# Shaping a minibinder against an LEA-2 domain protein

The starting design was a 73-residue minibinder with three helices, set against a largely hydrophobic surface of a late embryogenesis abundant protein LEA-2 subgroup domain-containing protein from Chitinophagaceae. All structures and binding effects described here were computed, and none was measured.

Target sequence: MSTLTKILATTVIGAGAIAGWSYLKNLKTAGAELEIVPKAAIHSLSWNGLTIRLDVLLKNPTNGSFSLIAPFIKLLYKDTTVGSSTPVNKEFKLPAHGELMIDNIMVQIPMSNVFSVVFTLIKALTAGEATTLTVRTITTINLGIIKLPYENKQDITIKK

Starting binder: QISRDEAIEKAEEFFKFLAELMGDDDDDDDDFDDDDFDDAPERFRKLAEKKGLPEEFMDQLRFVIQFILEELQ

A model of the two together, with the target as the first chain:
Amino acid sequence: MSTLTKILATTVIGAGAIAGWSYLKNLKTAGAELEIVPKAAIHSLSWNGLTIRLDVLLKNPTNGSFSLIAPFIKLLYKDTTVGSSTPVNKEFKLPAHGELMIDNIMVQIPMSNVFSVVFTLIKALTAGEATTLTVRTITTINLGIIKLPYENKQDITIKK
Amino acid sequence: QISRDEAIEKAEEFFKFLAELMGDDDDDDDDFDDDDFDDAPERFRKLAEKKGLPEEFMDQLRFVIQFILEELQ
């Protein structure tokens, strides 16, 4: 925590210290337990590239409600970003113990990355080796008083 | 419709076809550096058009991508 952050937190702590701690505790719990269930389909494929439509189900098992900005999605293969969505400044509310479907997230993959990933993935599967795709979900969680960056990283293993 | 084993076999046939297509033009991937990857889609498009299979190539690529997406779900 930087010195400036500590000073600002001290200024806010006056009348609302316990309330602020409760919001941070609920956010930490939500971040650790927030479940992300993606579903993907081909939206378009042309010589300009591949666009995948993602629908993302978010599950909040906590007692806290909050809102978040539409997630920014990155797809990685062997730690290299191969595609991403376009950031959208749209806010969604996720109630306590609730679920939220965020649909129509368009992930764009340049054709060069399509060939590279598809070729390497099928070659590994043909050799009987497991391989991994990684989905990074990046958002900002809004608690009213503060906006907190949030990131989840989910590895998906594909094997024969 | 098709089994997982059949889908893998079709994907293997696609990549054997792609490898022959790339090898027939005597292209060398070692000639590529990091700034050459931006030209890969155009290079593959030209190669597929030279062999006379641009529509069939895209259909096979779509099939392979669909198979991969189904394995992720």

Binder helix 1 lay along the target helix carrying F119, I122 and T126, and reached the target's C-terminal lysines. Helix 2 met target W47, M111 and F115. Helix 3 ran between the target's helical face and its strand residues, including I42 and L45.

Each step made two swaps in the reference, meaning the best design up to that point.

## 1. R4I/V64K

R4I/V64K was far inferior to the start by the score. Binder R4 had hydrogen-bonded to the backbone of target K159, while V64 had rested on target V118 and I122. The variant had no reliable pose. Burying a lysine among hydrocarbons may have been costly, though the swaps were not separated.

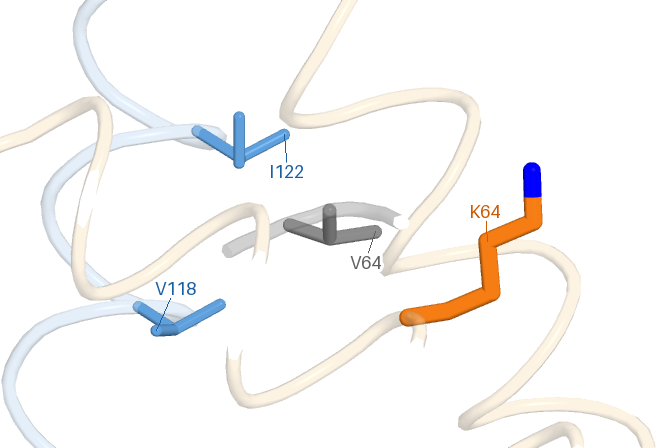
V64K laid onto the earlier pose, with the old side chain gray, the new one orange, and target V118 and I122 blue. The close-ups each come from a single predicted structure, whose polar contacts are dashed; only those that persist from model to model count as bonds in the text.

## 2. R4E/F15M

By the score, R4E/F15M was inferior. Binder F15 had covered target V118, F119 and I122. Methionine offered a narrower, more flexible surface, and glutamate could not donate arginine's hydrogen bond, but with the placement uncertain, neither explanation could be checked.

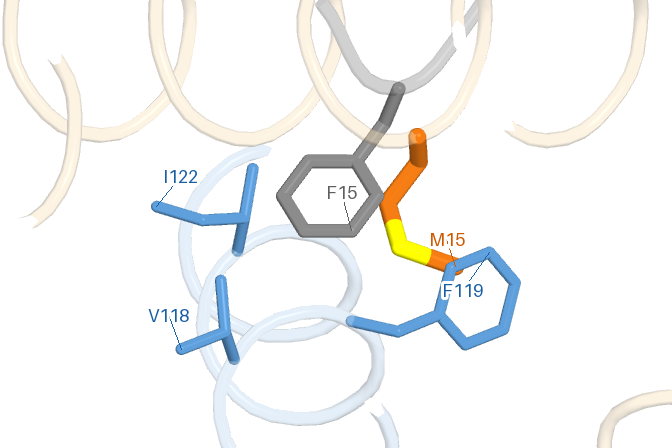
F15M overlaid on the earlier pose beside target V118, F119 and I122.

## 3. R4E/R62W

R4E/R62W proved far inferior by the score. Binder R62 had lain against target I42 and L45, presumably using its aliphatic stem. No dependable pose emerged, though a rigid indole might have fitted poorly there.

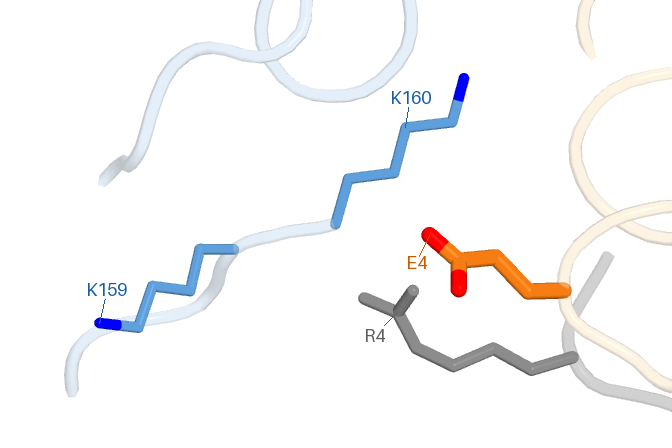
R4E placed on the earlier pose near target K159 and K160.

## 4. R45V/Q66M

The score rated R45V/Q66M far inferior. Binder R45 had both leaned on target W47 and hydrogen-bonded to its backbone, whereas Q66 had only grazed target I42. The variant could not be placed reliably. Valine's short reach and lack of a side-chain donor were plausible liabilities.

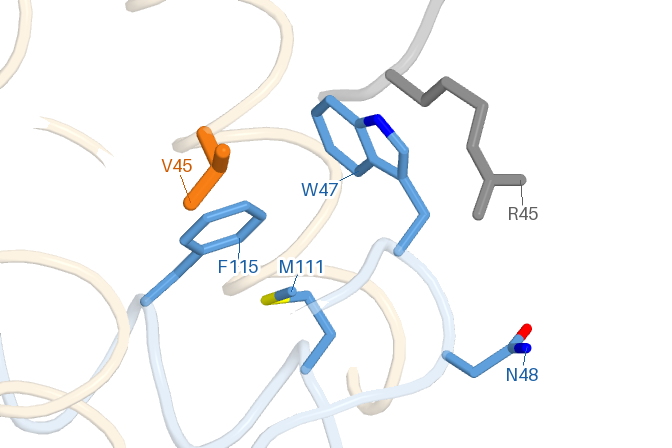
R45V on the earlier pose, with target W47, N48, M111 and F115.

## 5. R4W/R45M

R4W/R45M also came out far inferior by the score. It removed the binder arginines that had bonded to the target backbone at K159 and W47. Losing those anchors may explain why no convincing pose remained.

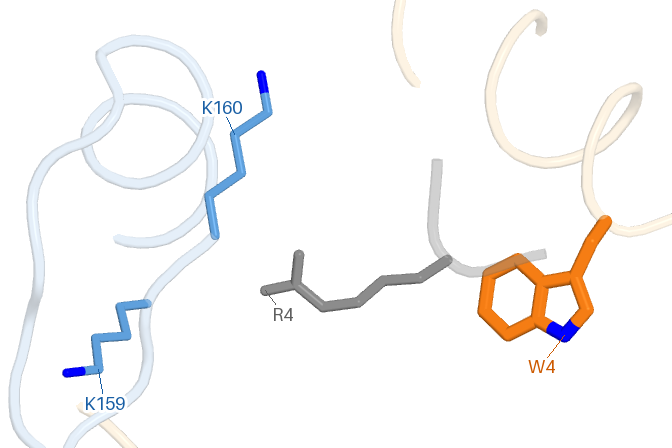
R4W superposed on the earlier pose beside target K159 and K160.

## 6. F44M/Q66R

With F44M/Q66R, the design was inferior by the score. Binder F44 had joined target W47 and F115 in an aromatic cluster, while binder Q66 was peripheral. Removing the ring may have loosened that cluster, but the new pose was too uncertain to tell.

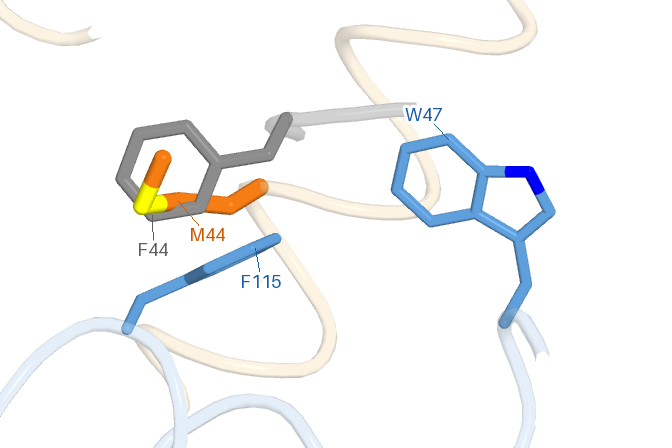
F44M laid onto the earlier pose with target W47 and F115.

## 7. F57Y/R62L

F57Y/R62L was far inferior by the score, leaving the start as the reference. Binder F57 had contacted target W47 and F115, where an added hydroxyl might have lacked a partner. Leucine also shortened the side chain facing target I42 and L45. There was no trustworthy pose to examine.

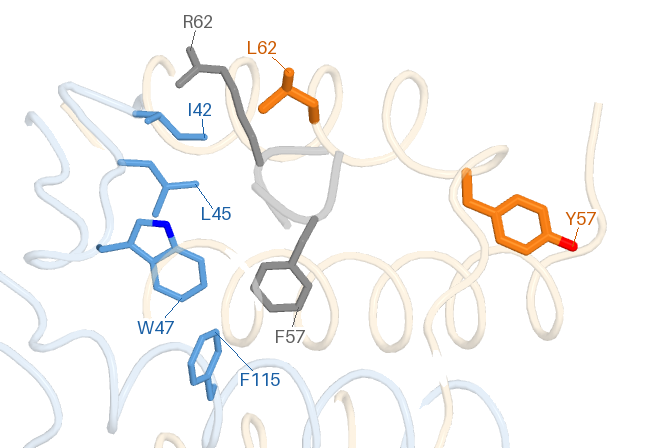
F57Y/R62L on the earlier pose, with target I42, L45, W47 and F115.

## 8. P54K/L69V

P54K/L69V was superior by the score and became the reference. Binder P54 had scarcely reached target W47, but K54 lay against it. Binder V69 met target A40, A41 and I52, where leucine had met A41 and I42.

Elsewhere, binder I8 gained target L125 and binder F44 gained target F119, while helix 3 shed some contacts. Lysine's long stem and the compact valine may together have let the binder settle differently.

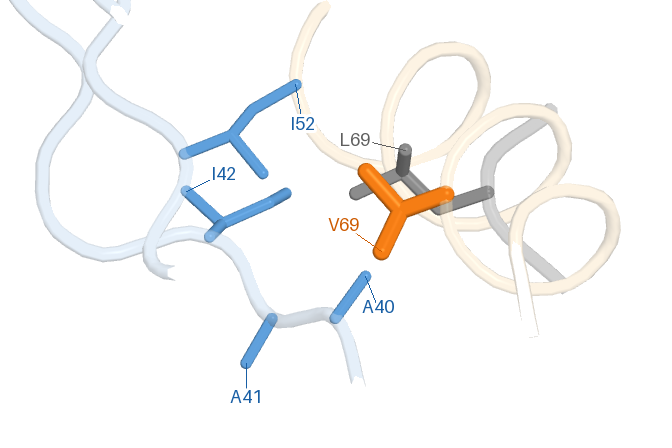
L69V among target A40, A41, I42 and I52.

## 9. E12D/P41L

Against the new reference, E12D/P41L was inferior by the score. Binder E12 had reached target I122 and T126, but the shorter aspartate only brushed I122. Binder P41 had fitted against target M111, S112 and F115, of which leucine kept just M111. Either loss could have mattered.

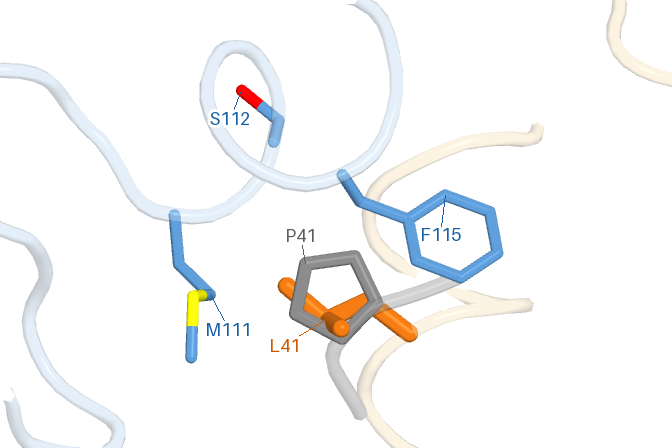
P41L beside target M111, S112 and F115.

## 10. D34F/L72Y

D34F/L72Y was about level by the score and was not kept. In the binder's loop, F34 found target F119, where aspartate had made no lasting contact. Binder Y72 replaced a loosely touching leucine, settling on target P38, A40, V135 and I156 and hydrogen-bonding to Q154. However, binder V69 lost target A41 and I52, perhaps offsetting those gains.

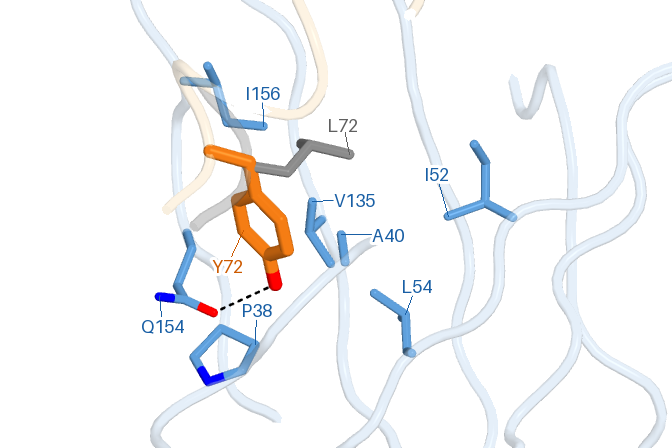
L72Y with target P38, A40, V135, Q154 and I156.

## 11. D34F/V64L

By the score, D34F/V64L was far superior, and both swaps were carried forward. Binder F34 again met target F119, and L64 spanned target V118 and I122, where the reference's valine had reached only V118.

Binder A11, F14 and L18 gained target L125, I122 and F119 respectively, although binder F15 left F119. Fuller hydrophobic coverage of the target helix was a likely explanation. F34 had brought no net gain alongside Y72, but that did not establish that L64 acted alone.

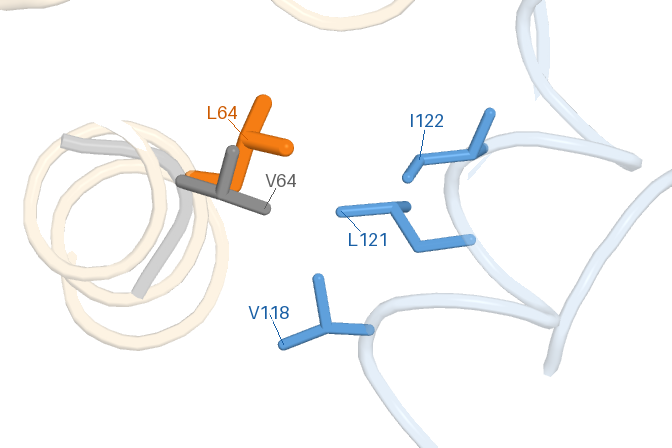
V64L against target V118, L121 and I122.

## 12. L61M/L72Y

L61M/L72Y turned out far inferior by the score. Binder L61 had sat on target V118, and L72 had skimmed the strand surface around target V135 and I156. The variant had no credible pose, and the old contacts did not explain so large a drop.

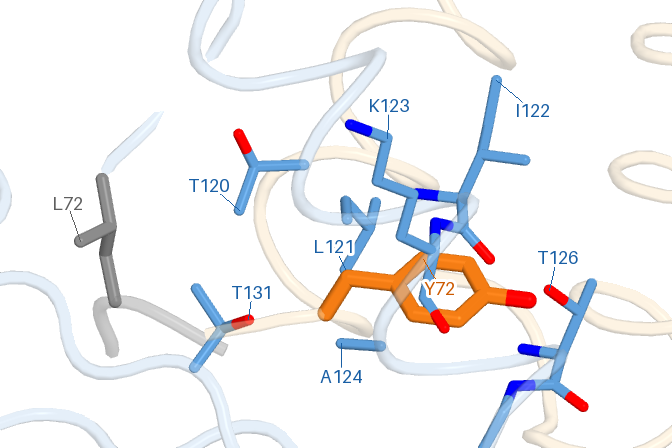
L72Y laid onto the earlier pose, with target residues including L121, I122, T126 and T131.

## 13. F57L/L72Y

F57L/L72Y left the score essentially unchanged, so the reference stayed. Binder Y72 again added strand packing and a hydrogen bond to target Q154. Binder L57 kept target W47 but lost phenylalanine's contact with F115, and binder V69 lost target A41. Gains and losses may have cancelled.

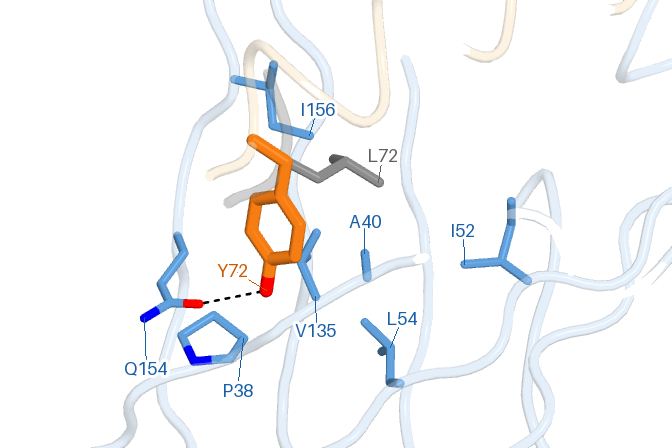
L72Y near target P38, A40, V135, Q154 and I156.

## 14. A11R/F15Y

A11R/F15Y roughly tied with the reference by the score and was not adopted. Binder R11 kept target I122 and traded alanine's contact with L125 for a hydrogen bond to T126. The binder's ring at position 15 shifted from target I122 to F119, and binder R4 lost its backbone bond. This looked like an even exchange.

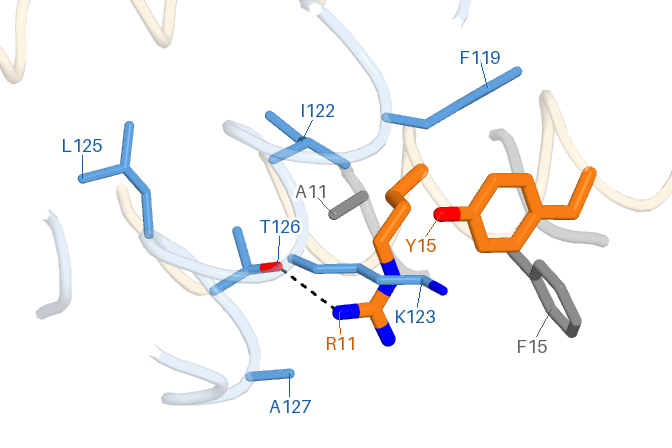
A11R/F15Y beside target F119, I122, L125 and T126.

## 15. M58S/I65L

The score placed M58S/I65L as far inferior. Binder M58 had touched target L45, S46, W47 and M111, and binder I65 had nestled among target I42, L45, L50 and V114. No firm pose resulted. Serine probably left a gap, and leucine's different branching may have compounded it.

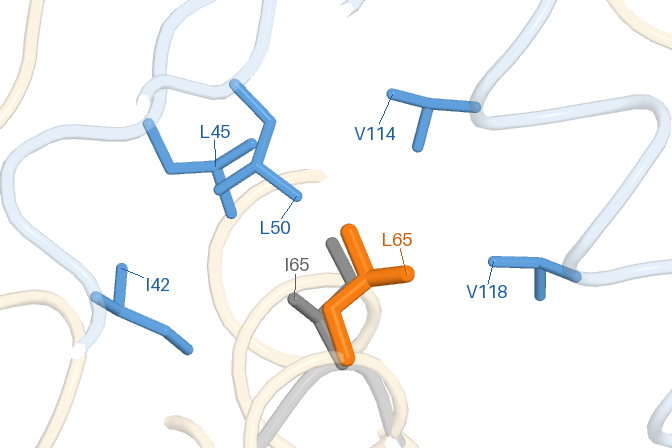
I65L among target I42, L45, L50, V114 and V118.

## 16. F14L/F34Y

F14L/F34Y was far inferior by the score. Yet binder L14 kept target I122 and added F119, and Y34 stayed on target F119. Binder I8 and A11 did lose target L125, and binder A40 lost target F115, but the contacts hardly accounted for the size of the effect.

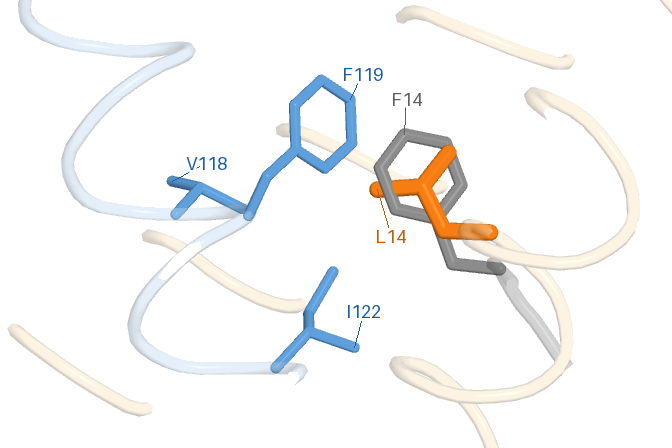
F14L with target V118, F119 and I122.

## 17. R4I/M58S

R4I/M58S likewise finished far inferior by the score. Binder I4 exchanged the backbone hydrogen bond for packing against target K159 and K160. Binder S58 retained only a glancing touch on target L45. Both variants carrying this serine fared badly, suggesting that methionine's bulk mattered, although neither isolated it.

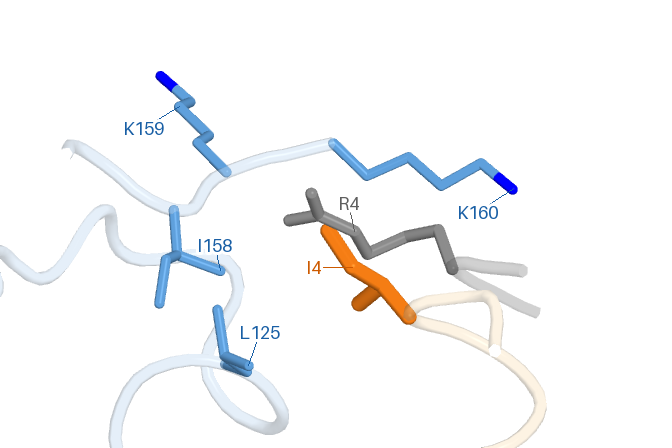
R4I near target L125, I158, K159 and K160.

## 18. R4E/L61M

R4E/L61M was comparable by the score and did not replace the reference. Binder E4 formed a salt bridge with target K159 in place of the backbone bond, and M61 added target F115 to leucine's V118. Both swaps had appeared in inferior pairs, so their effects apparently depended on the rest of the binder.

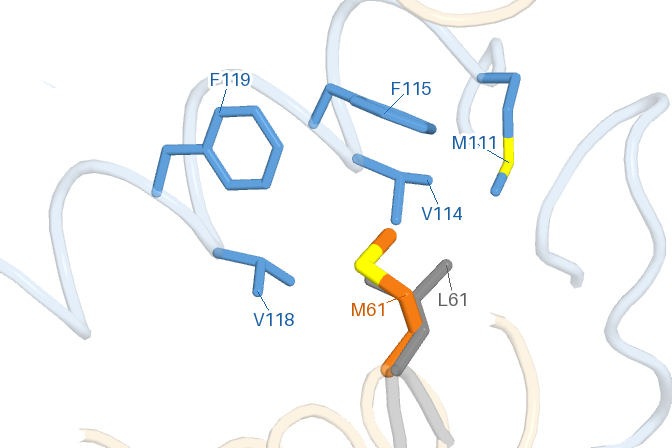
L61M among target M111, V114, F115, V118 and F119.

## 19. A11P/L18I

By the score, A11P/L18I was far inferior. Binder A11 had rested on target I122 and L125, whereas proline only grazed I122. Binder I18 kept target F119, but binder F34 moved from F119 to target S116, and binder R4 lost its backbone bond. Proline, lacking an amide hydrogen, may have distorted helix 1.

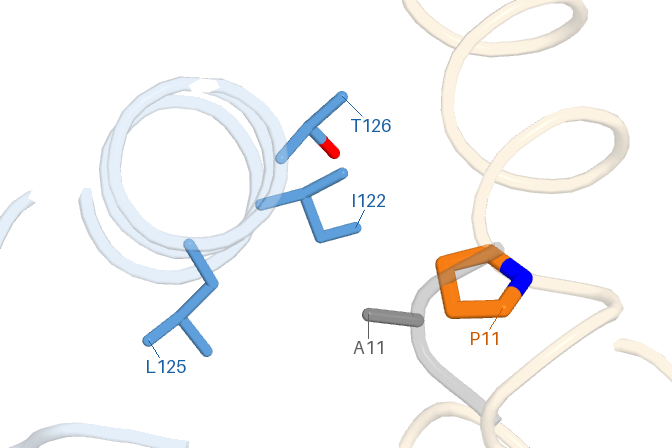
A11P beside target I122, L125 and T126.

## The resulting design and what the target wanted

The best design came from step 11 and carried D34F/P54K/V64L/L69V. It was far superior to the start by the score, with a confidently predicted interface.

Final binder: QISRDEAIEKAEEFFKFLAELMGDDDDDDDDFDFDDFDDAPERFRKLAEKKGLKEEFMDQLRFLIQFIVEELQ

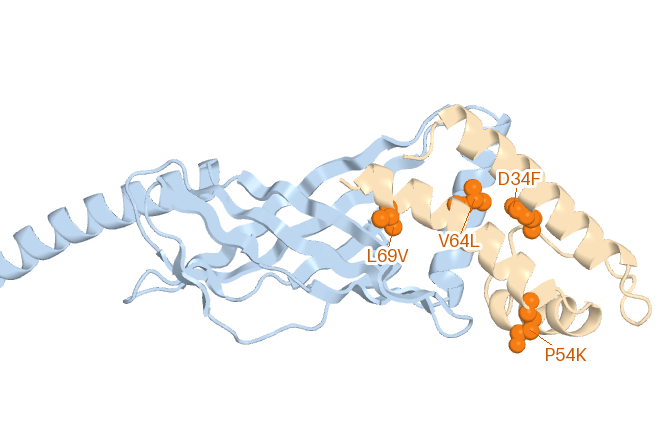
The final complex, with the target pale blue, the binder pale orange and the side chains changed from the start as orange spheres.

The predictions favored broad hydrophobic coverage of the target helix, with binder F34 and L18 on target F119, and binder L64 across target V118 and I122. Around target W47 and F115, they favored the binder's aromatic F44 and F57, flanked by long side chains at 45, 54 and 58. On the target's strands, the preferred design used branched aliphatics, I65 and V69.

Since all swaps came in pairs, the cautions remained inferences. The predictions disfavored designs with a charge at binder position 64, serine at 58, proline at 11, or valine or methionine in place of R45. Extra contacts, such as those of binder Y72, were not enough by themselves: the predictions favored filling out the hydrophobic interface while keeping its main anchors seated.